# Substitutions in a minibinder against a Clostridium AIG2-like protein

The target was a gamma-glutamylcyclotransferase AIG2-like domain-containing protein from Clostridium.

Target sequence: MVQYLFVYGSLRDGFFNFDKYIKDQIISRRLGKIKGILYHMPNKGYPAALKGNGEVVGEVIELKNWNENIKSLDAMENYISDRNENNEYNRELVEVEIMENEDKGKKLKAFAYLYNMNDEDVFNKNSIYISHGDWKKFMLEENK

Starting binder sequence: DEELLGNSLAYFMVRYSLRFLAREDAQGRRIRRLFYRYLRLRKEGREEEAAAVKEELKREARERGESSARLIDYLLQVVD

Predicted starting complex, target first:
């Protein structure tokens, strides 16, 4: 069974973790979006996607050697185990709407790393809401 | 100073994080200054001086707090 990864932050093309974890392991990469609410965490340098009714823009990726690569990604994202309160991100299956090529508008399931928000007041103090849902666009806009 | 980072998308988050720290407090401003001094010394090939500044930068970040220490360690990984 083919497994997909949805990436919306530093694992996207052009960022540090893409080069480190994704670039040499890609079978396919397509623009996509999921339901969710996106924030940037300046105190950490990377974004947080939470469950919610907004949109999060990213890329749906088919990886070579899924079993080995997902272990490396889990370690990098500090995902320890299912529903562990000490996870930094939770790896969850989400529905992705494909936004390009002949499959535009079609939906598939992909794994995504959603942020494990433990304290809403601390999170709100340190985080910046991204209303258009695209972290790559946000970085480009803020670095003019 | 920010031109020391170049125009790679990977470096945009570094620039943004340093701007954020500088807006937060005086220690954040010192951390940003040290970060760009480190980059300048490296670019000039002054490796011993760059190493000393890097250690001062890490110390300042730890003194500011664990979250700052982790952030600066991450930003250094991006640029090193």
């Amino acid at each position: 069974m083919v497994q997909y990864l949805f990436v919306y932050g530093s694992l996207r093309d052009g960022f540090f973790n893409f080069d480190k974890y994704i670039k040499d392991q890609i079978i396919s990469r397509r623009l996509g979006k999921i339901k969710g609410i996106l924030y940037h965490m300046p105190n950490k340098g990377y974004p947080a996607a939470l469950k919610g009714n907004g949109e999060v823009v990213g890329e749906v990726i088919e990886l070579k050697n899924w079993n080995e690569n997902i272990k490396s990604l889990d370690a990098m994202e500090n995902y320890i185990s299912d529903r562990n309160e000490n996870n930094e991100y939770n790896r969850e299956l989400v529905e992705v709407e494909i936004m390009e090529n002949e499959d535009k508008g079609k939906k598939l399931k992909a794994f995504a790393y959603l942020y494990n928000m433990n304290d809403e007041d601390v999170f709100n103090k340190n985080s910046i809401y991204i209303s258009h849902g695209d972290w790559k666009k946000f970085m480009l806009e803020e670095n003019k | 100073d920010e031109e020391l980072l170049g125009n790679s998308l990977a470096y945009f988050m570094v620039r943004y994080s340093l701007r954020f720290l500088a807006r937060e407090d005086a220690q954040g401003r010192r951390i940003r200054r040290l970060f760009y001094r480190y980059l300048r010394l490296r670019k000039e090939g002054r490796e011993e001086e760059a190493a000393a500044v890097k250690e001062e930068l890490k110390r300042e970040a730890r003194e500011r707090g664990e979250s700052s220490a982790r952030l600066i360690d991450y930003l250094l990984q991006v640029v090193d």

Every structure and every effect on binding described here came from computation, and none was measured.

## Mutant 1: S17→Q/L71→F

Binder S17, in helix 1, only grazed target P42 and G45, while L71, in helix 4, rested against target K44. Enlarging them to glutamine and phenylalanine was predicted to diminish binding greatly.

The mutant could not be placed on the target with confidence, so its contacts were unknown. Either larger side chain may have crowded this target loop. The starting design was retained.

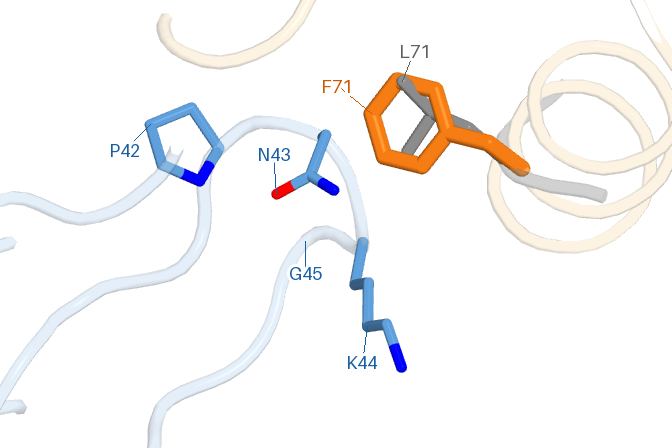
L71→F, laid onto the earlier design's pose, with the old side chain in gray, the new one in orange and target P42, N43, K44 and G45 in blue. Dashes in these pictures mark polar contacts in a single prediction; the discussion ignores those that don't recur across predictions.

## Mutant 2: Y16→T/L71→S

Small polar residues replaced binder Y16, which lay against target H40, P42, I128, F138 and E142, and binder L71, which met target K44. The modelled interface deteriorated sharply, and both substitutions were dropped.

No reliable pose emerged. Threonine cannot cover the surface that an aromatic ring does, so lost packing was a plausible cause, although shortening residue 71 could also have contributed.

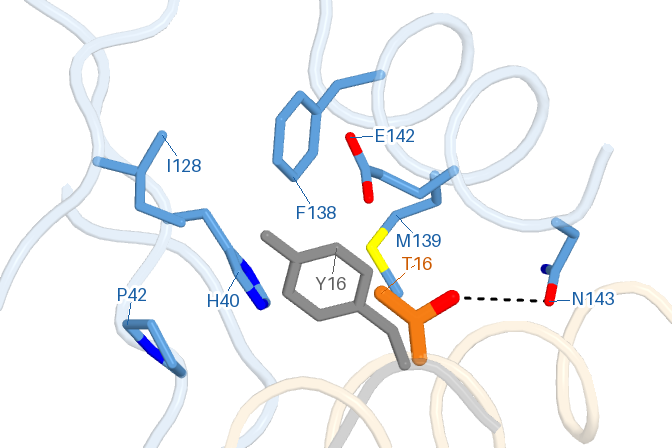
Y16→T among target residues including H40, P42, I128, F138 and E142.

## Mutant 3: F20→W

Binder F20, which contacted target P42, became tryptophan. Predicted binding was improved, making this the best design so far.

W20 kept the contact with target P42 and also reached N43. Aromatic rings pack well against proline, and the larger indole probably covered more of this loop. As the only substitution, it could be credited with the gain.

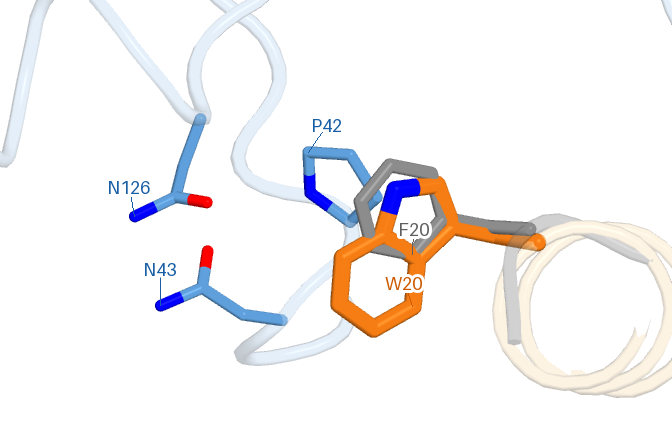
F20→W beside target P42, N43 and N126.

## Mutant 4: L71→F/Y74→I

In the W20 design, binder L71 touched target N43 and K44, and binder Y74 leaned on target F16. With phenylalanine and isoleucine in their places, the mutant was expected to be a far weaker binder and was set aside.

Its position on the target was uncertain. It shared F71 with mutant 1, suggesting that a rigid ring fitted poorly there, but removing the aromatic partner of target F16 was another possible cause.

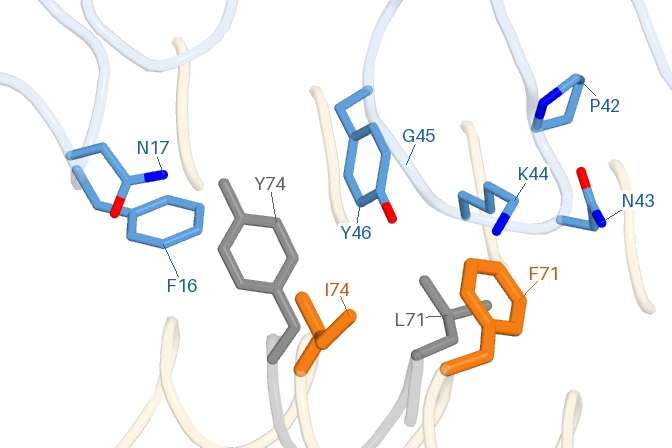
L71→F/Y74→I with target F16, N17 and the stretch from P42 to Y46.

## Mutant 5: F12→R

Binder F12 lay against target L140 and N143, and its backbone hydrogen-bonded to N143. When arginine took its place, predicted binding was greatly reduced, so the W20 design stood.

R12 touched target L140 and hydrogen-bonded to its backbone, but no longer engaged N143. Elsewhere, binder Y74 gained contact with target Y46, while binder A10 lost its backbone hydrogen bond with target G14. In this sequence, the gains apparently did not cover the losses.

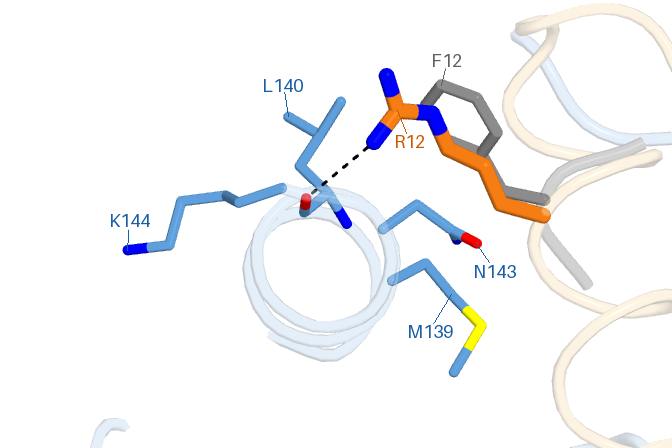
F12→R near target M139, L140, N143 and K144.

## Mutant 6: V78→I

Binder V78, which sat against target F16, was lengthened to isoleucine. Predicted binding was essentially unchanged, and valine stayed.

I78 met the same target ring. Both side chains are branched and hydrophobic, and the extra carbon seemingly found little more to bury.

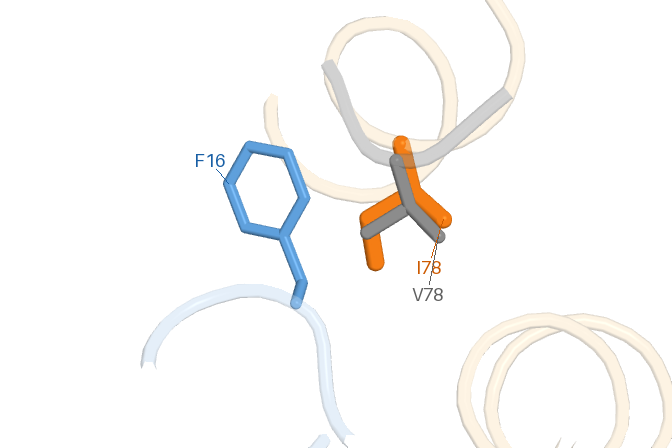
V78→I next to target F16.

## Mutant 7: Y16→F/S67→R

Binder Y16, then touching target H40, I128, F138, M139 and E142, lost its hydroxyl, and binder S67, hydrogen-bonded to the backbone of target N43, became arginine. The modelled interface deteriorated, and neither substitution was kept.

F16 of the binder preserved the ring's contacts and added target P42, whereas R67 gave up the hydrogen bond and lay against target V122. Binder F12 and Y74 gained contact with target M139 and Y46, respectively, and binder S17 bonded to the backbone of target P42. The missing hydroxyl, the lost serine bond or the arginine's bulk may have outweighed these additions.

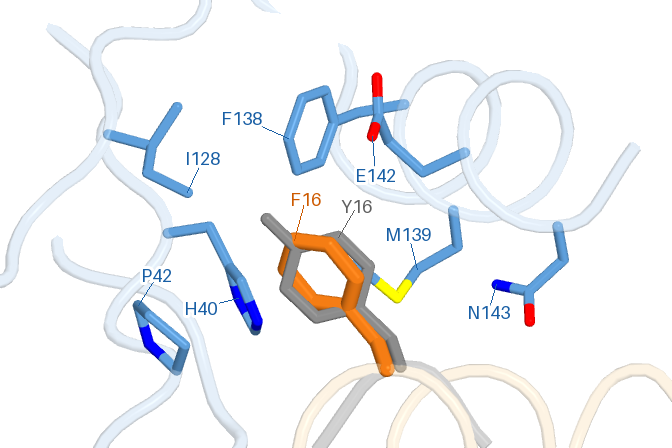
Y16→F with target residues including H40, P42, I128, F138 and M139.

## Mutant 8: F12→Q/Y16→G

Glutamine replaced binder F12 beside target L140 and N143, and glycine replaced binder Y16 in the patch around target I128 and F138. Together they were predicted to diminish binding severely and were discarded.

Modelling yielded no trustworthy arrangement of the complex. Losing both rings probably removed much hydrophobic packing, and glycine may also have loosened helix 1.

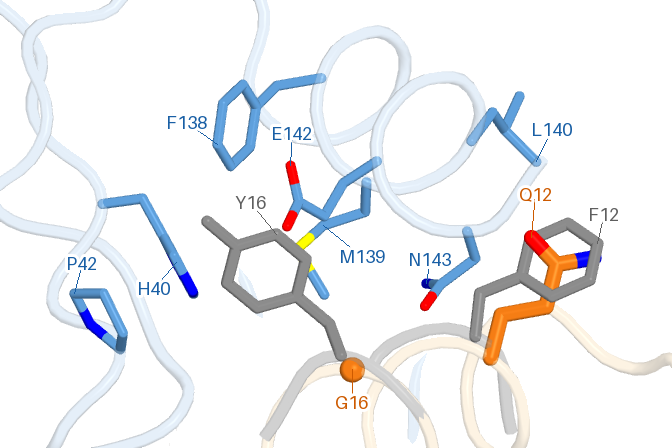
F12→Q/Y16→G facing target residues including H40, P42, F138, L140 and N143.

## Mutant 9: R19→F

Binder R19, which donated a hydrogen bond to the backbone of target E142, was changed to phenylalanine. The result was expected to be a much weaker binder, so arginine remained.

The pose was too uncertain to show new contacts. Target E142 lay at the end of a helix, where free backbone carbonyls welcome donors and positive charge, and a nonpolar ring was probably a poor match for that region.

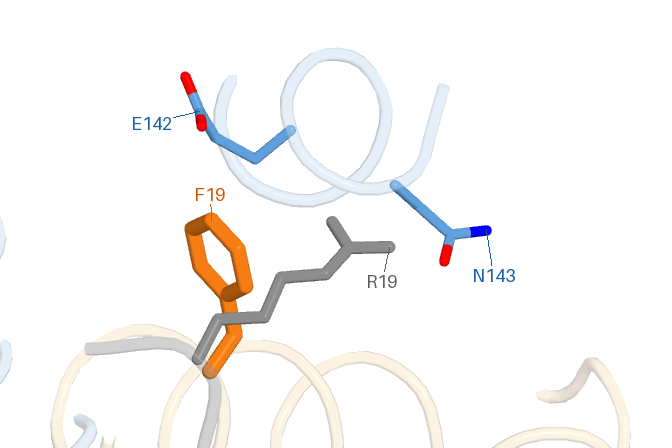
R19→F beside target E142 and N143.

## Mutant 10: F12→I/S17→V

Binder F12, against target L140 and N143, became isoleucine, while binder S17, in faint contact with target P42 and G45, became valine. Predicted binding was steeply reduced, and the W20 design remained the best so far.

No dependable pose was found. Both new residues branch close to the backbone, which may have strained the helix, and valine also removed a hydroxyl near the target loop. Their separate effects were unknown.

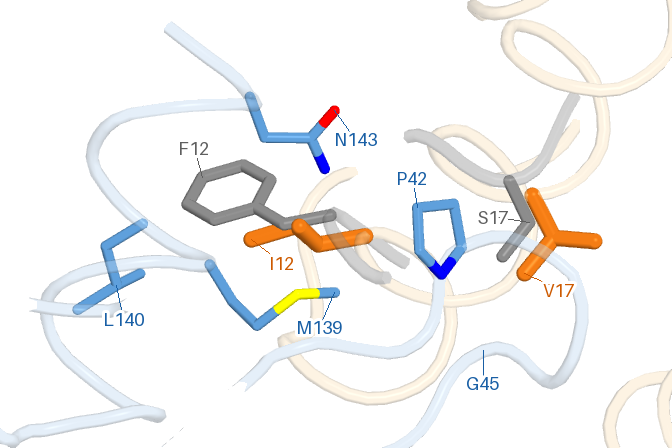
F12→I/S17→V with target P42, G45, M139, L140 and N143.

## Mutant 11: Y11→G/E24→Q

Neither Y11 nor E24, both in binder helix 1, touched the target consistently. Changing them to glycine and glutamine was predicted to boost binding, and both joined W20 in the best design so far.

The new residues made no lasting target contact either. Binder Y74 gained packing against target Y46, and binder R19 lost its bond to the backbone of target E142. A small shift in the binder's seating was possible, but the contacts did not explain the gain.

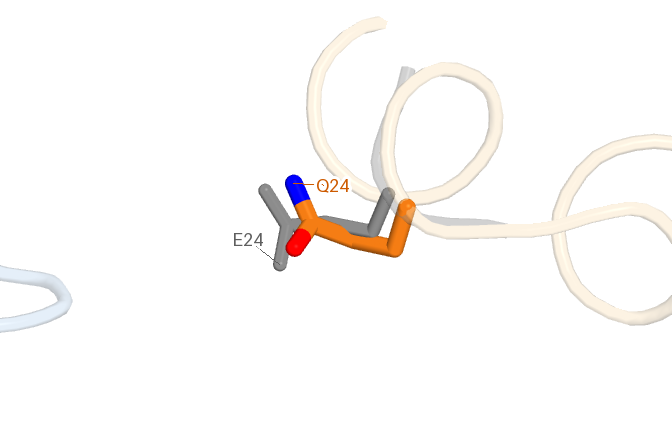
E24→Q, with no target residue near enough to be drawn.

## Mutant 12: L9→P

Proline replaced binder L9, which nestled among target G14, F15, K136 and L140. The modelled interface deteriorated markedly, and leucine was retained.

P9 still touched target G14 and F15 but no longer reached K136 or L140, although binder R19 regained its bond to target E142. Leucine apparently bridged a target loop and helix in a way that proline could not. Proline, which lacks a backbone NH, may also have distorted helix 1.

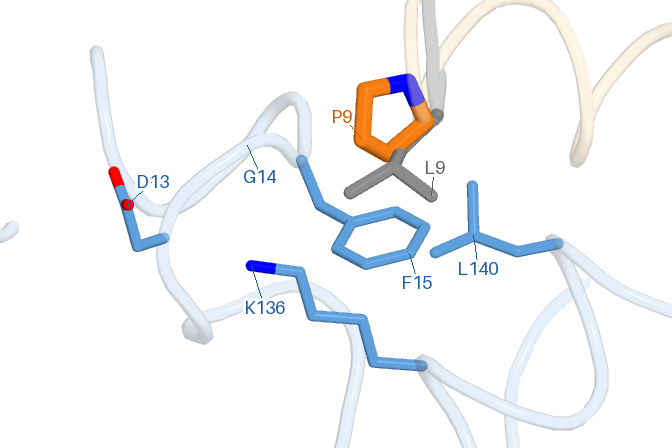
L9→P amid target D13, G14, F15, K136 and L140.

## Mutant 13: F12→R/M13→Q

Binder F12, in contact with target L140 and N143, became arginine, and binder M13, against target G45, W135 and M139, became glutamine. The modelled interface improved, and this became the best design so far.

R12 touched target L140 and bonded to its backbone, as in mutant 5. Q13 kept the packing against target W135 and M139 while hydrogen-bonding to the backbone of G45. New hydrogen bonds also linked binder S17 to the backbone of target P42 and binder R19 to target N143, and binder Y74 reached target G45.

Glutamine offers roughly methionine's reach with a polar tip, which may have anchored the helix in a position that suited R12. However, Q13 was never tested alone, and G11 and Q24 had been added since F12→R fared badly by itself, so the credit belonged to the pair in this background.

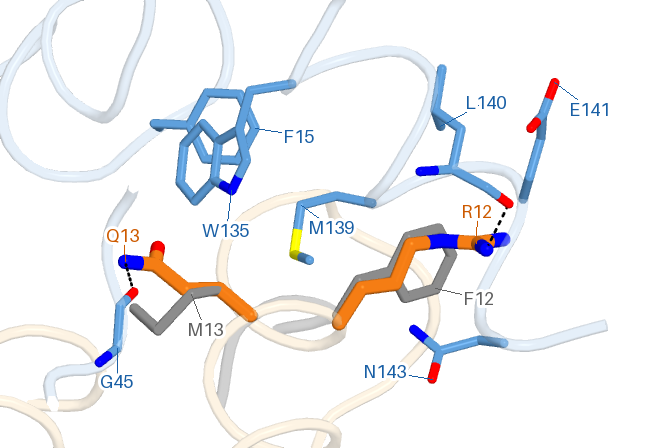
F12→R/M13→Q with target residues including G45, W135, M139, L140 and N143.

## Mutant 14: L9→F/R19→K

Phenylalanine replaced binder L9 among target G14, F15, K136 and L140, and lysine replaced binder R19, now bonded to target N143. This mutant was expected to be a far weaker binder and was not carried forward.

F9 kept leucine's neighbours, while K19 moved to target K144, touching it and bonding to its backbone. Binder Y16 lost contact with target M139. The bulkier ring may have displaced the helix, or lysine may have been an inadequate stand-in for arginine despite its equal charge.

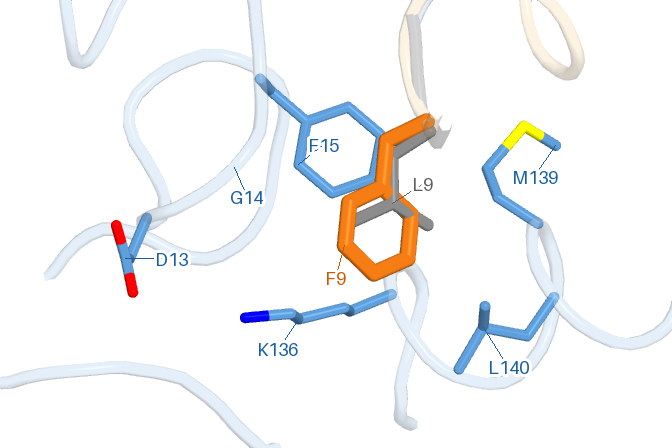
L9→F among target residues including G14, F15, K136 and L140.

## Mutant 15: R12→E/Q77→E

Glutamate replaced both binder R12, bonded to the backbone of target L140, and binder Q77, which rested on target F16. Predicted binding was greatly reduced, and both substitutions were rejected.

E12 hydrogen-bonded to target N143 instead of L140. E77 stayed against target F16 and formed a salt bridge with target K20, while binder S17 lost its bond to target P42. Charged glutamate cannot donate to a backbone carbonyl and may have been repelled at the end of the target helix. Whatever the salt bridge contributed, it did not rescue the pair.

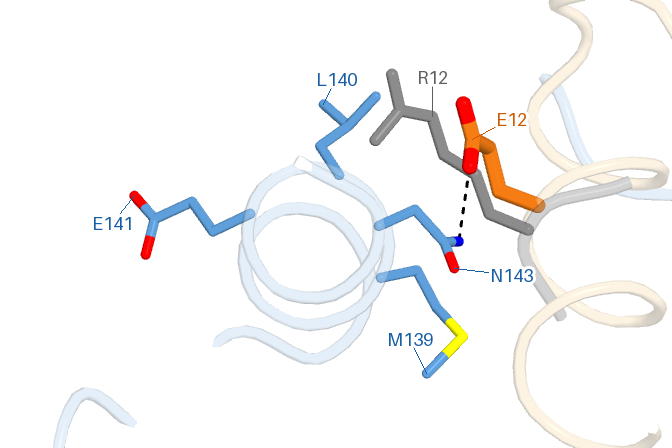
R12→E near target M139, L140, E141 and N143.

## Mutant 16: L9→T/L71→V

Two binder leucines were shortened: L9, against target G14, F15, K136 and L140, to threonine, and L71, against target N43 and K44, to valine. The combination was predicted to diminish binding drastically and was not adopted.

The mutant had no convincing placement on the target. Shorter side chains may have left gaps at either site.

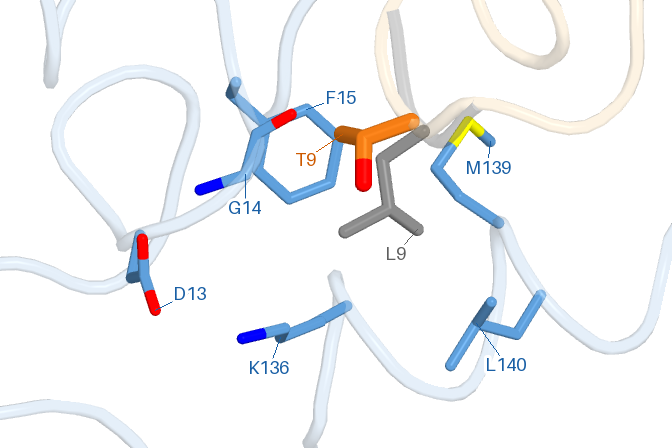
L9→T, overlaid on the earlier design's pose, with target residues including G14, F15, K136 and L140.

## The final design

The best design overall was mutant 13, carrying Y11→G/F12→R/M13→Q/F20→W/E24→Q. Its interface was modelled with confidence, and it was expected to be a far stronger binder than the starting design.

Final binder sequence: DEELLGNSLAGRQVRYSLRWLARQDAQGRRIRRLFYRYLRLRKEGREEEAAAVKEELKREARERGESSARLIDYLLQVVD

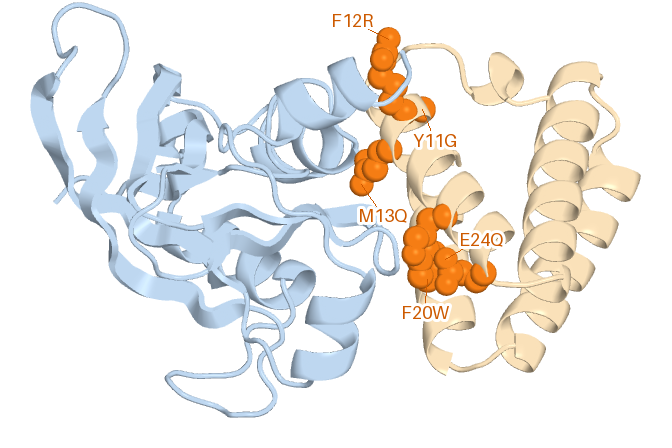
The whole final complex, with the target in pale blue, the binder in pale orange and side chains that differ from the start as orange spheres.

## What the predictions favored

Binder helix 1 carried most of the interface. The predictions favored leucine at position 9, spanning target G14, F15, K136 and L140; tyrosine at 16, in the patch around target H40, I128 and F138; and tryptophan at 20, over target P42, N43 and N126. Only W20 was isolated as a gain.

Around this packing, they favored hydrogen-bond donors: binder R12, Q13 and S17 for the backbones of target L140, G45 and P42, respectively, and binder R19 for target N143. R12 was favored only alongside Q13, in a design that already held G11 and Q24.

In helix 4, the preferred design kept L71 against target N43 and K44, Y74 against target G45 and Y46, and Q77 and V78 against target F16, with isoleucine serving about equally at 78. Every replacement of L71 fared badly, though always with a second substitution.

The predictions argued most directly against proline at binder position 9, phenylalanine at 19 and F12→R on its own. Evidence from paired substitutions also discouraged small residues at 16, resizing the leucines at 9 and 71, larger residues at 17, and glutamates at 12 and 77 together.